The nanobody covered a patch where a strand, its adjoining loop and the side of a helix lay together on a YbaB/EbfC family DNA-binding protein from Nocardia. The structures and binding effects described here were all computed, and however reasonable they seem, none was measured.

Target sequence: MAEDERTAVGFALGARVRVTVDADGVVIDTRIDLEPDEVSYEQLALALTVAAQQARDLLVVAESTSLAAQPDSGEQSQVSHR

Starting nanobody: QVQLQESGGGLVQPGGSLRLSCAASGSISGIDLMGWYRQAPGKQREQVATIRSAGIIVYADSVKGRFTISRDNAKNTVYLQMNSLKPEDTAVYYCNAVIHVGPDDWEDSWGQGTQVTVSS

Backbone model:
Amino acid sequence: MAEDERTAVGFALGARVRVTVDADGVVIDTRIDLEPDEVSYEQLALALTVAAQQARDLLVVAESTSLAAQPDSGEQSQVSHR
Amino acid sequence: QVQLQESGGGLVQPGGSLRLSCAASGSISGIDLMGWYRQAPGKQREQVATIRSAGIIVYADSVKGRFTISRDNAKNTVYLQMNSLKPEDTAVYYCNAVIHVGPDDWEDSWGQGTQVTVSS
């Protein structure tokens, strides 16, 4: 069986803080698009936490949908195979 | 291009309620997340509540139990029901949308804001 290669992205502060998790919920990428003094370190830490949790929550929802229903029988994945 | 139009702000006494609306128009098919932010004079913008197309909701601790975010997908509109309002909630409230525009690529769209004033 192929490994589950799904990822999920979470956001905070609009699209300015972004966290990506893999299928196991492990953070594999973080991206911060903020100017140095736009937020405090405390606010940034909270934003990263929110984005990470949001990403993991999305992964759980996607797993539930995938297990309960399989509407796409083909190549419908979040990652291009080309 | 996504355009966001807020409505529903106003002046209300402490303990009162308001309901904000944000309607999205334009190239809306890529919208993944919508939400509300607020900015009081002299302060940084803070996240209030967000809702994703998958139904995931996040609230700021300061508004949990008092504010409720909801989304009408048919109308591409997000709402913020604000109950038990306090003077500390006084701010301009901005609607935000996070739009998926390409592989690994997202953009923000922001409304112009609606004033909420909680004052006796």

Residues were numbered sequentially along each chain, without an antibody scheme. The target's strand presented Val9, Phe11 and, farther on, Arg18; the loop ran from Leu13 to Arg16; and the helix offered Gln54, Asp57, Leu58 and Val61. All three of the binder's CDR loops met this surface, while its framework residues Tyr37, Gln44 and Gln47 hydrogen-bonded to target backbone. Each mutant was compared with the parent, the best design up to that point.

The mutant carrying I56H and W106M was predicted to bind worse. In the parent, Ile56 of CDR2 had rested against the target's Asp57, Leu58 and Val61, and Trp106 of CDR3 had covered its Val9, Phe11 and Arg18. The mutant could not be placed reliably. A more polar imidazole and a flexible thioether may both have been poor replacements at these largely nonpolar contacts.

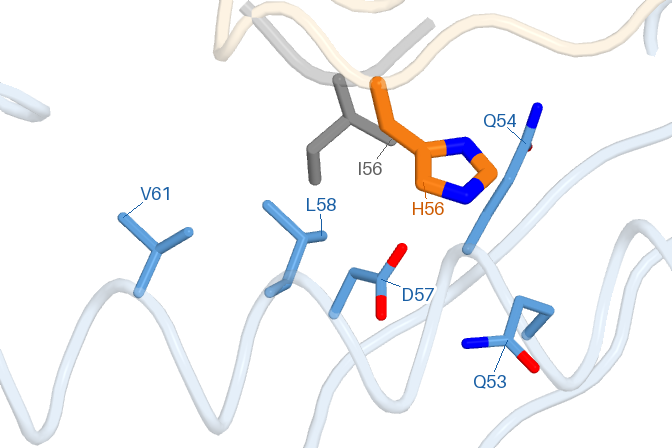
I56H beside target Asp57, Leu58 and Val61, with the old side chain gray, the new one orange and target residues blue. These views use one predicted model apiece and draw its polar contacts as dashes; some don't hold up in repeat predictions, and the text doesn't count them.

R52K with D108Y ranked lower and left the binding geometry uncertain. The binder's Arg52, in CDR2, had lain against the target's Phe11 and Gln54 while hydrogen-bonding to Gln54 and the Val9 backbone. Its Asp108, in CDR3, had sat against target Gly14 and Ala15, with a hydrogen bond to the Ala15 backbone and a salt bridge to Arg16. Lysine kept the charge but lacked arginine's flat, branched head, and tyrosine removed the carboxylate.

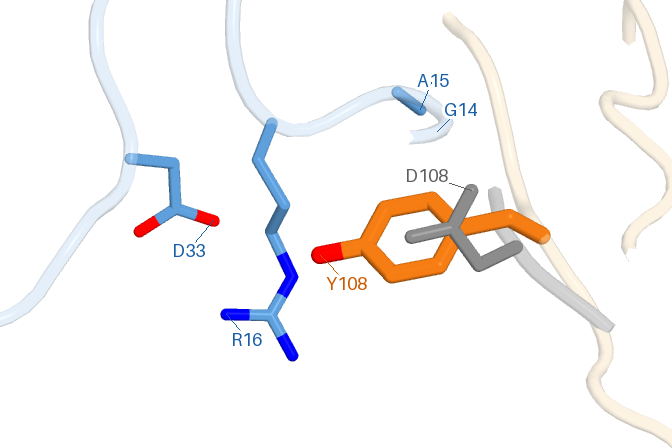
D108Y, overlaid on the parent's pose, near target Gly14, Ala15 and Arg16.

Combining D32Y and D108P gave a poorer predicted binder, with no dependable model of the complex. Asp32 of CDR1 had only grazed the target's Phe11. The likelier cost was at binder position 108, where proline could not reproduce aspartate's polar contacts and would constrain the backbone.

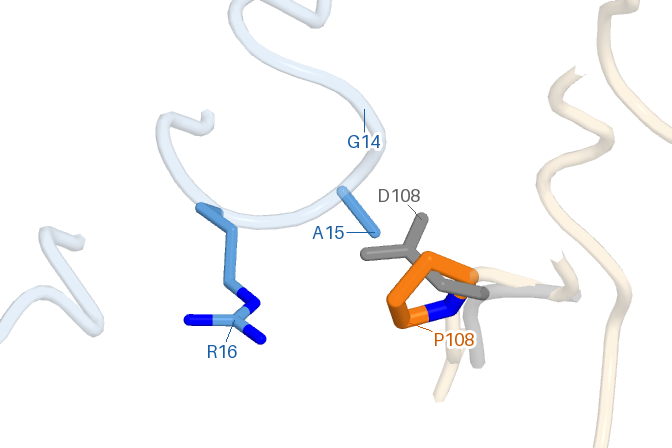
D108P, overlaid on the parent's pose, near target Gly14, Ala15 and Arg16.

The pair R52N and D105R was predicted to be damaging, and its placement was unresolved. Asparagine could form hydrogen bonds but was probably too short to link the target's strand and helix as arginine had. In CDR3, Asp105 had been at the fringe of target Arg18, so that swap may also have brought like charges together.

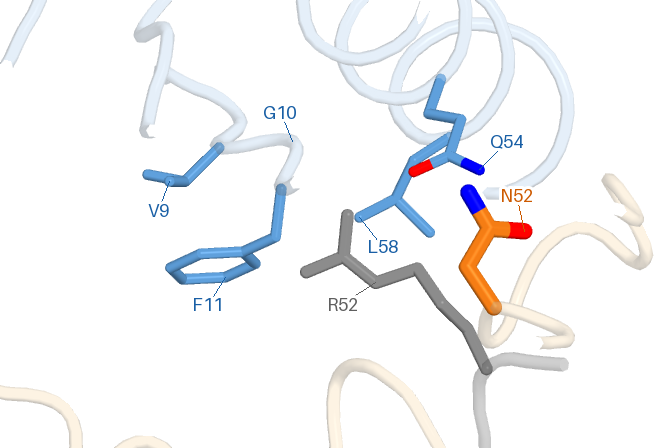
R52N among target Val9, Phe11 and Gln54.

W106Y and E107T together were predicted to be tolerated, ranking about level with the parent, which was retained. The binder's Tyr106 still lay against target Phe11 and Arg18 but no longer reached Val9, and its Asp108 lost contact with Gly14. Thr107, like the glutamate before it, only brushed target Ala15. A smaller aromatic ring apparently could do much of tryptophan's work.

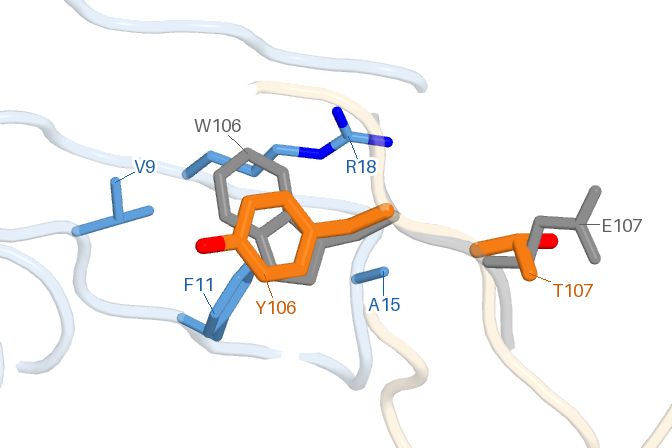
W106Y and E107T with target Val9, Phe11, Ala15 and Arg18.

The triple mutant R52L, V58F and N96Y ranked below the parent and yielded no trustworthy pose. Leucine could not supply the side-chain hydrogen bonds of Arg52. The binder's Val58 had been marginally in touch with target Val50 and Gln54, and its Asn96 with Gly14, so the new rings may also have crowded the interface.

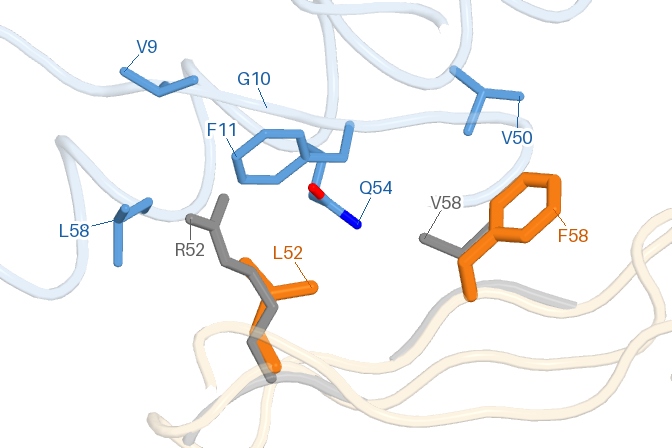
R52L and V58F, overlaid on the parent's pose, near target Val9, Phe11, Val50 and Gln54.

With R52I and D108L, the nanobody was predicted to bind worse. No convincing complex emerged. Both swaps put hydrocarbon where charged groups had bonded to the target's backbone, and burying that backbone without a partner would be expected to carry a penalty.

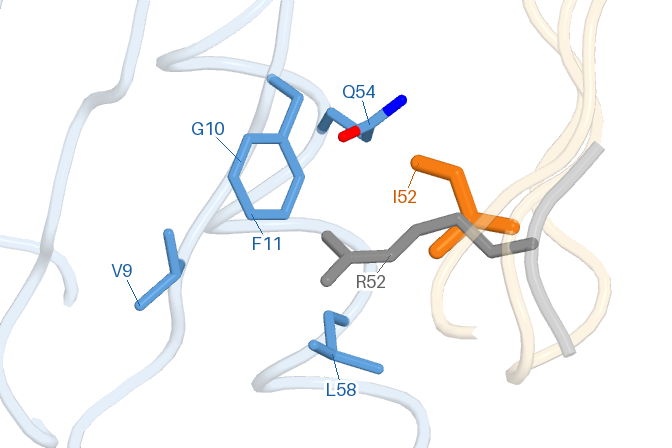
R52I, overlaid on the parent's pose, near target Val9, Phe11 and Gln54.

I56D plus D108A made a poorer predicted binder whose orientation remained in doubt. Aspartate placed a negative charge where isoleucine had met the target's acidic Asp57 and nonpolar Leu58 and Val61. Alanine removed the carboxylate that had engaged the target's loop. Either could have accounted for the decline.

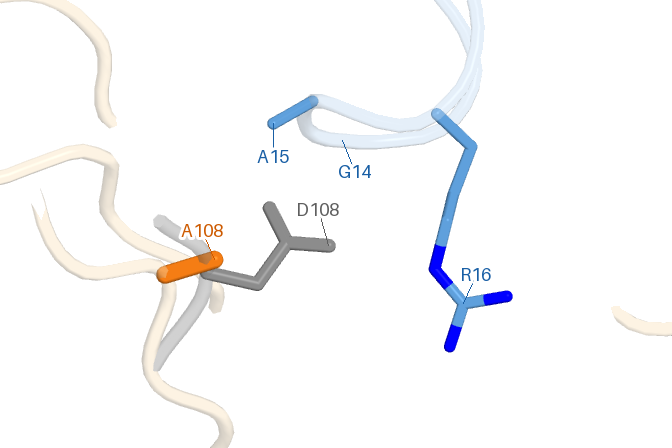
D108A, overlaid on the parent's pose, near target Gly14, Ala15 and Arg16.

The mutant with L33Q and I56V was predicted to bind far better and became the parent. In CDR1, Gln33 preserved leucine's contact with target Phe11 and added a hydrogen bond to target Gln54. The binder's Val56, though smaller than isoleucine, still met Asp57, Leu58 and Val61 on the helix. The new bond was the most visible explanation, since glutamine could lie along a ring and offer a polar tip, but neither swap was tested alone.

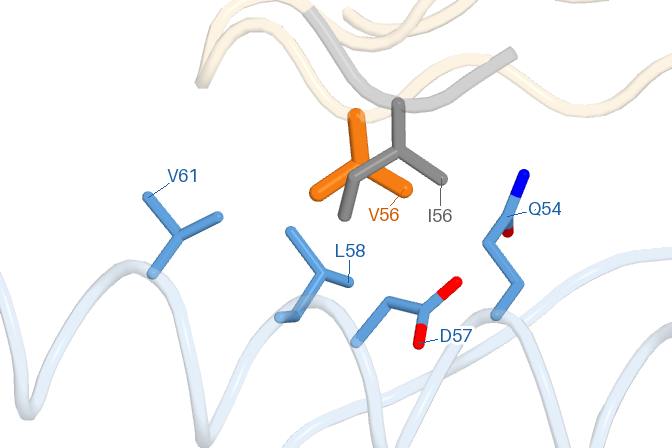
I56V beside target Gln54, Asp57, Leu58 and Val61.

H100S and D104Y, both in CDR3, were predicted to be advantageous and were carried forward. Neither histidine nor serine at binder position 100 made lasting contact with the target. Asp104 had by then only skimmed target Arg18 and Arg31, and Tyr104 skimmed just Arg31. These contacts did not explain the gain.

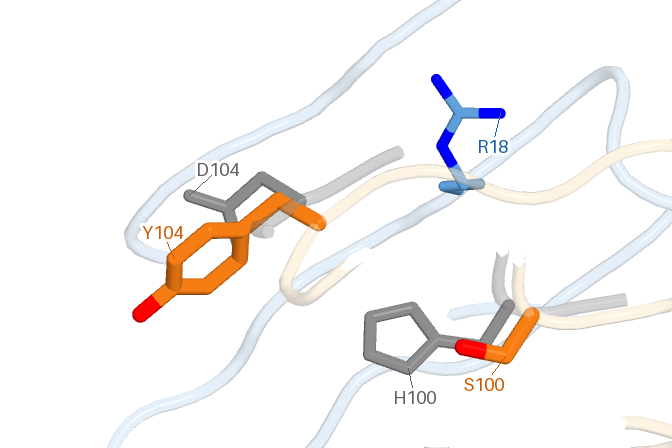
D104Y and H100S, with target Arg18.

R52L paired with W106F ranked far lower, and the model no longer settled on a credible arrangement. The parent's Arg52, now also touching target Leu58, gave way to a side chain unable to bond to Val9 or Gln54. Phenylalanine offered less surface than tryptophan to target Val9, Phe11 and Arg18. Given the earlier tolerance of tyrosine, the lost arginine seemed the stronger suspect.

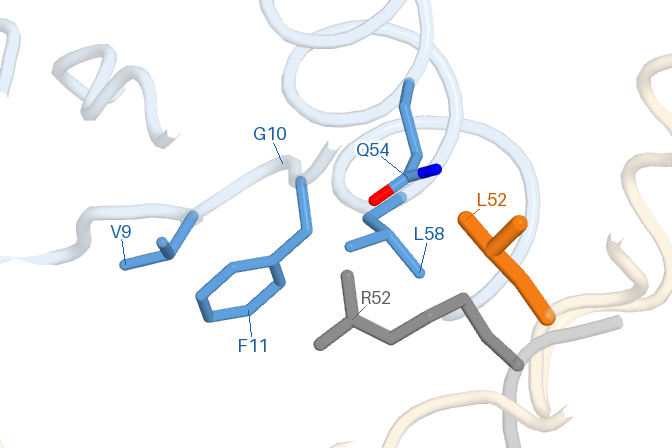
R52L among target Val9, Phe11, Gln54 and Leu58.

A mutant bearing V58L and V98A was predicted to bind worse. Leucine at binder position 58 leaned on target Gln54 as valine had. In CDR3, Ala98 kept its contact with target Phe11 but fell short of Gly14 and Ala15, which suggested that valine's branches had filled useful space beside the loop.

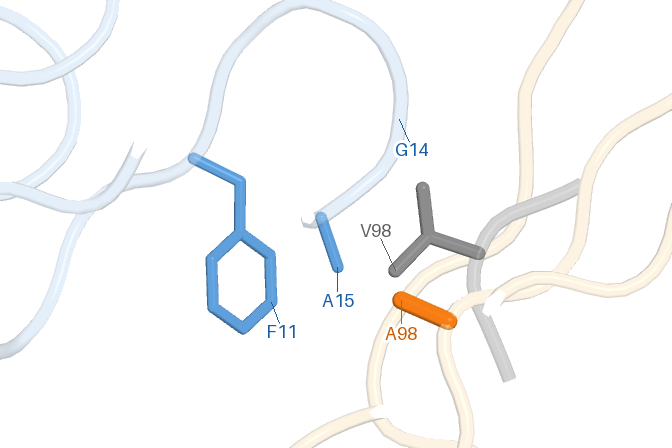
V98A facing target Phe11, Gly14 and Ala15.

G30S, M34V and N96D produced a better predicted binder, which became the parent. Binder positions 30 and 34, in CDR1, had no persistent target contact before or after, and Asp96 of CDR3 remained as peripheral to target Gly14 as asparagine had been. An effect on the nanobody's own conformation was possible, but the contacts gave no explanation.

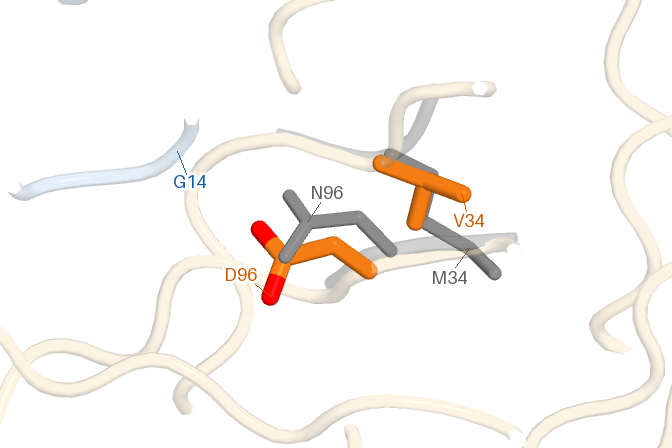
N96D and M34V, with target Gly14.

The swaps R52K and V56Y were predicted to be severely damaging, and no reliable pose was obtained. Lysine again seemed unlikely to reproduce arginine's bonds to both strand and helix. Tyrosine may also have been too bulky for the place where the binder's Val56 had met target Asp57 and Leu58.

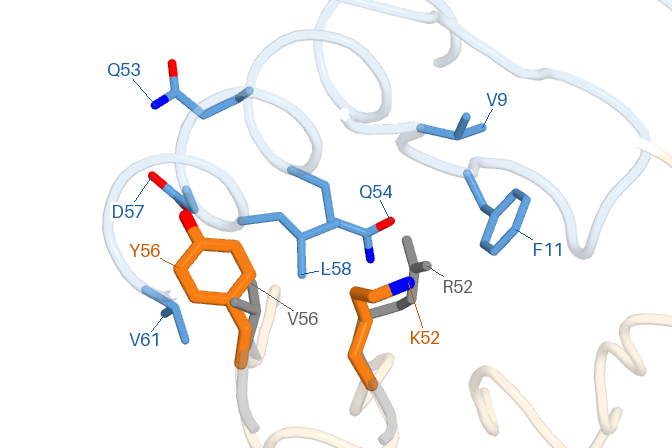
R52K and V56Y, overlaid on the parent's pose, near target Val9, Phe11, Gln54, Asp57 and Leu58.

D32T with R52E was predicted to bind far worse. The binder's Glu52 still touched target Gln54 and Leu58, but the hydrogen bonds to Val9 and Gln54 and the contact with Phe11 were gone. The binder's Thr32 moved against Phe11 and its Val56 reached Gln54, whereas its Gln33 left Phe11 and its Gln44 lost a hydrogen bond to target Gln43. The added packing apparently could not make up for the lost polar network.

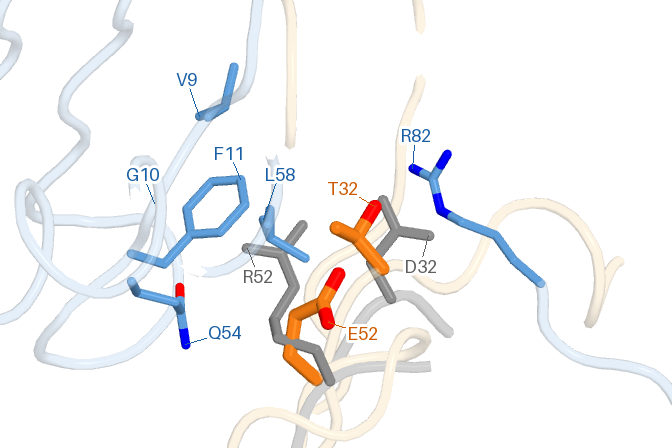
R52E and D32T with target Val9, Phe11, Gln54 and Leu58.

Q33I combined with W106F gave a much poorer predicted binder that could not be positioned with confidence. Isoleucine had no amide to maintain the hydrogen bond to target Gln54, and phenylalanine again shrank the ring facing target Val9, Phe11 and Arg18. The result was consistent with a useful role for the binder's Gln33, without isolating it.

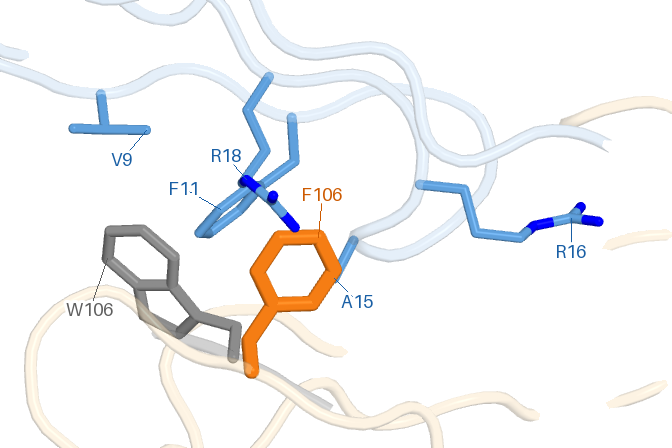
W106F, overlaid on the parent's pose, near target Val9, Phe11 and Arg18.

The best design overall carried G30S, L33Q, M34V, I56V, N96D, H100S and D104Y. It was predicted to bind far better than the starting nanobody, and its interface was modelled with confidence.

Final nanobody: QVQLQESGGGLVQPGGSLRLSCAASGSISSIDQVGWYRQAPGKQREQVATIRSAGVIVYADSVKGRFTISRDNAKNTVYLQMNSLKPEDTAVYYCDAVISVGPYDWEDSWGQGTQVTVSS

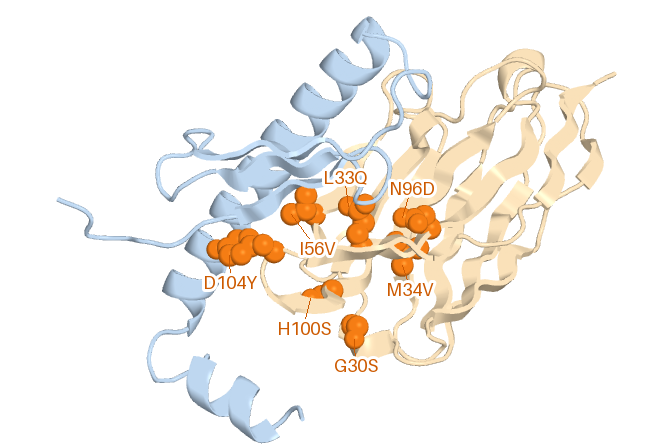
The final complex, with the target pale blue, the binder pale orange and side chains that differ from the start shown as orange spheres.

The predictions favored a binder that surrounded the target's Phe11 while hydrogen-bonding to its Gln54 and nearby backbone. On the binder, this meant arginine at 52 to link strand and helix, glutamine at 33 to meet both Phe11 and Gln54, and tryptophan at 106, with tyrosine a tolerated alternative. Compact valines suited positions 56 and 58 against the helix and position 98 beside the loop. Aspartate was favored at 108, where it kept its backbone hydrogen bond although the Arg16 salt bridge was absent from the final model. Framework Tyr37, Gln44 and Gln47 also bonded to target backbone but were never varied. Because swaps always came in groups, the cautions remained inferences: the predictions argued against replacing Arg52, even with lysine, removing the carboxylate at 108, shrinking Val98, or placing a ring or an acid at 56.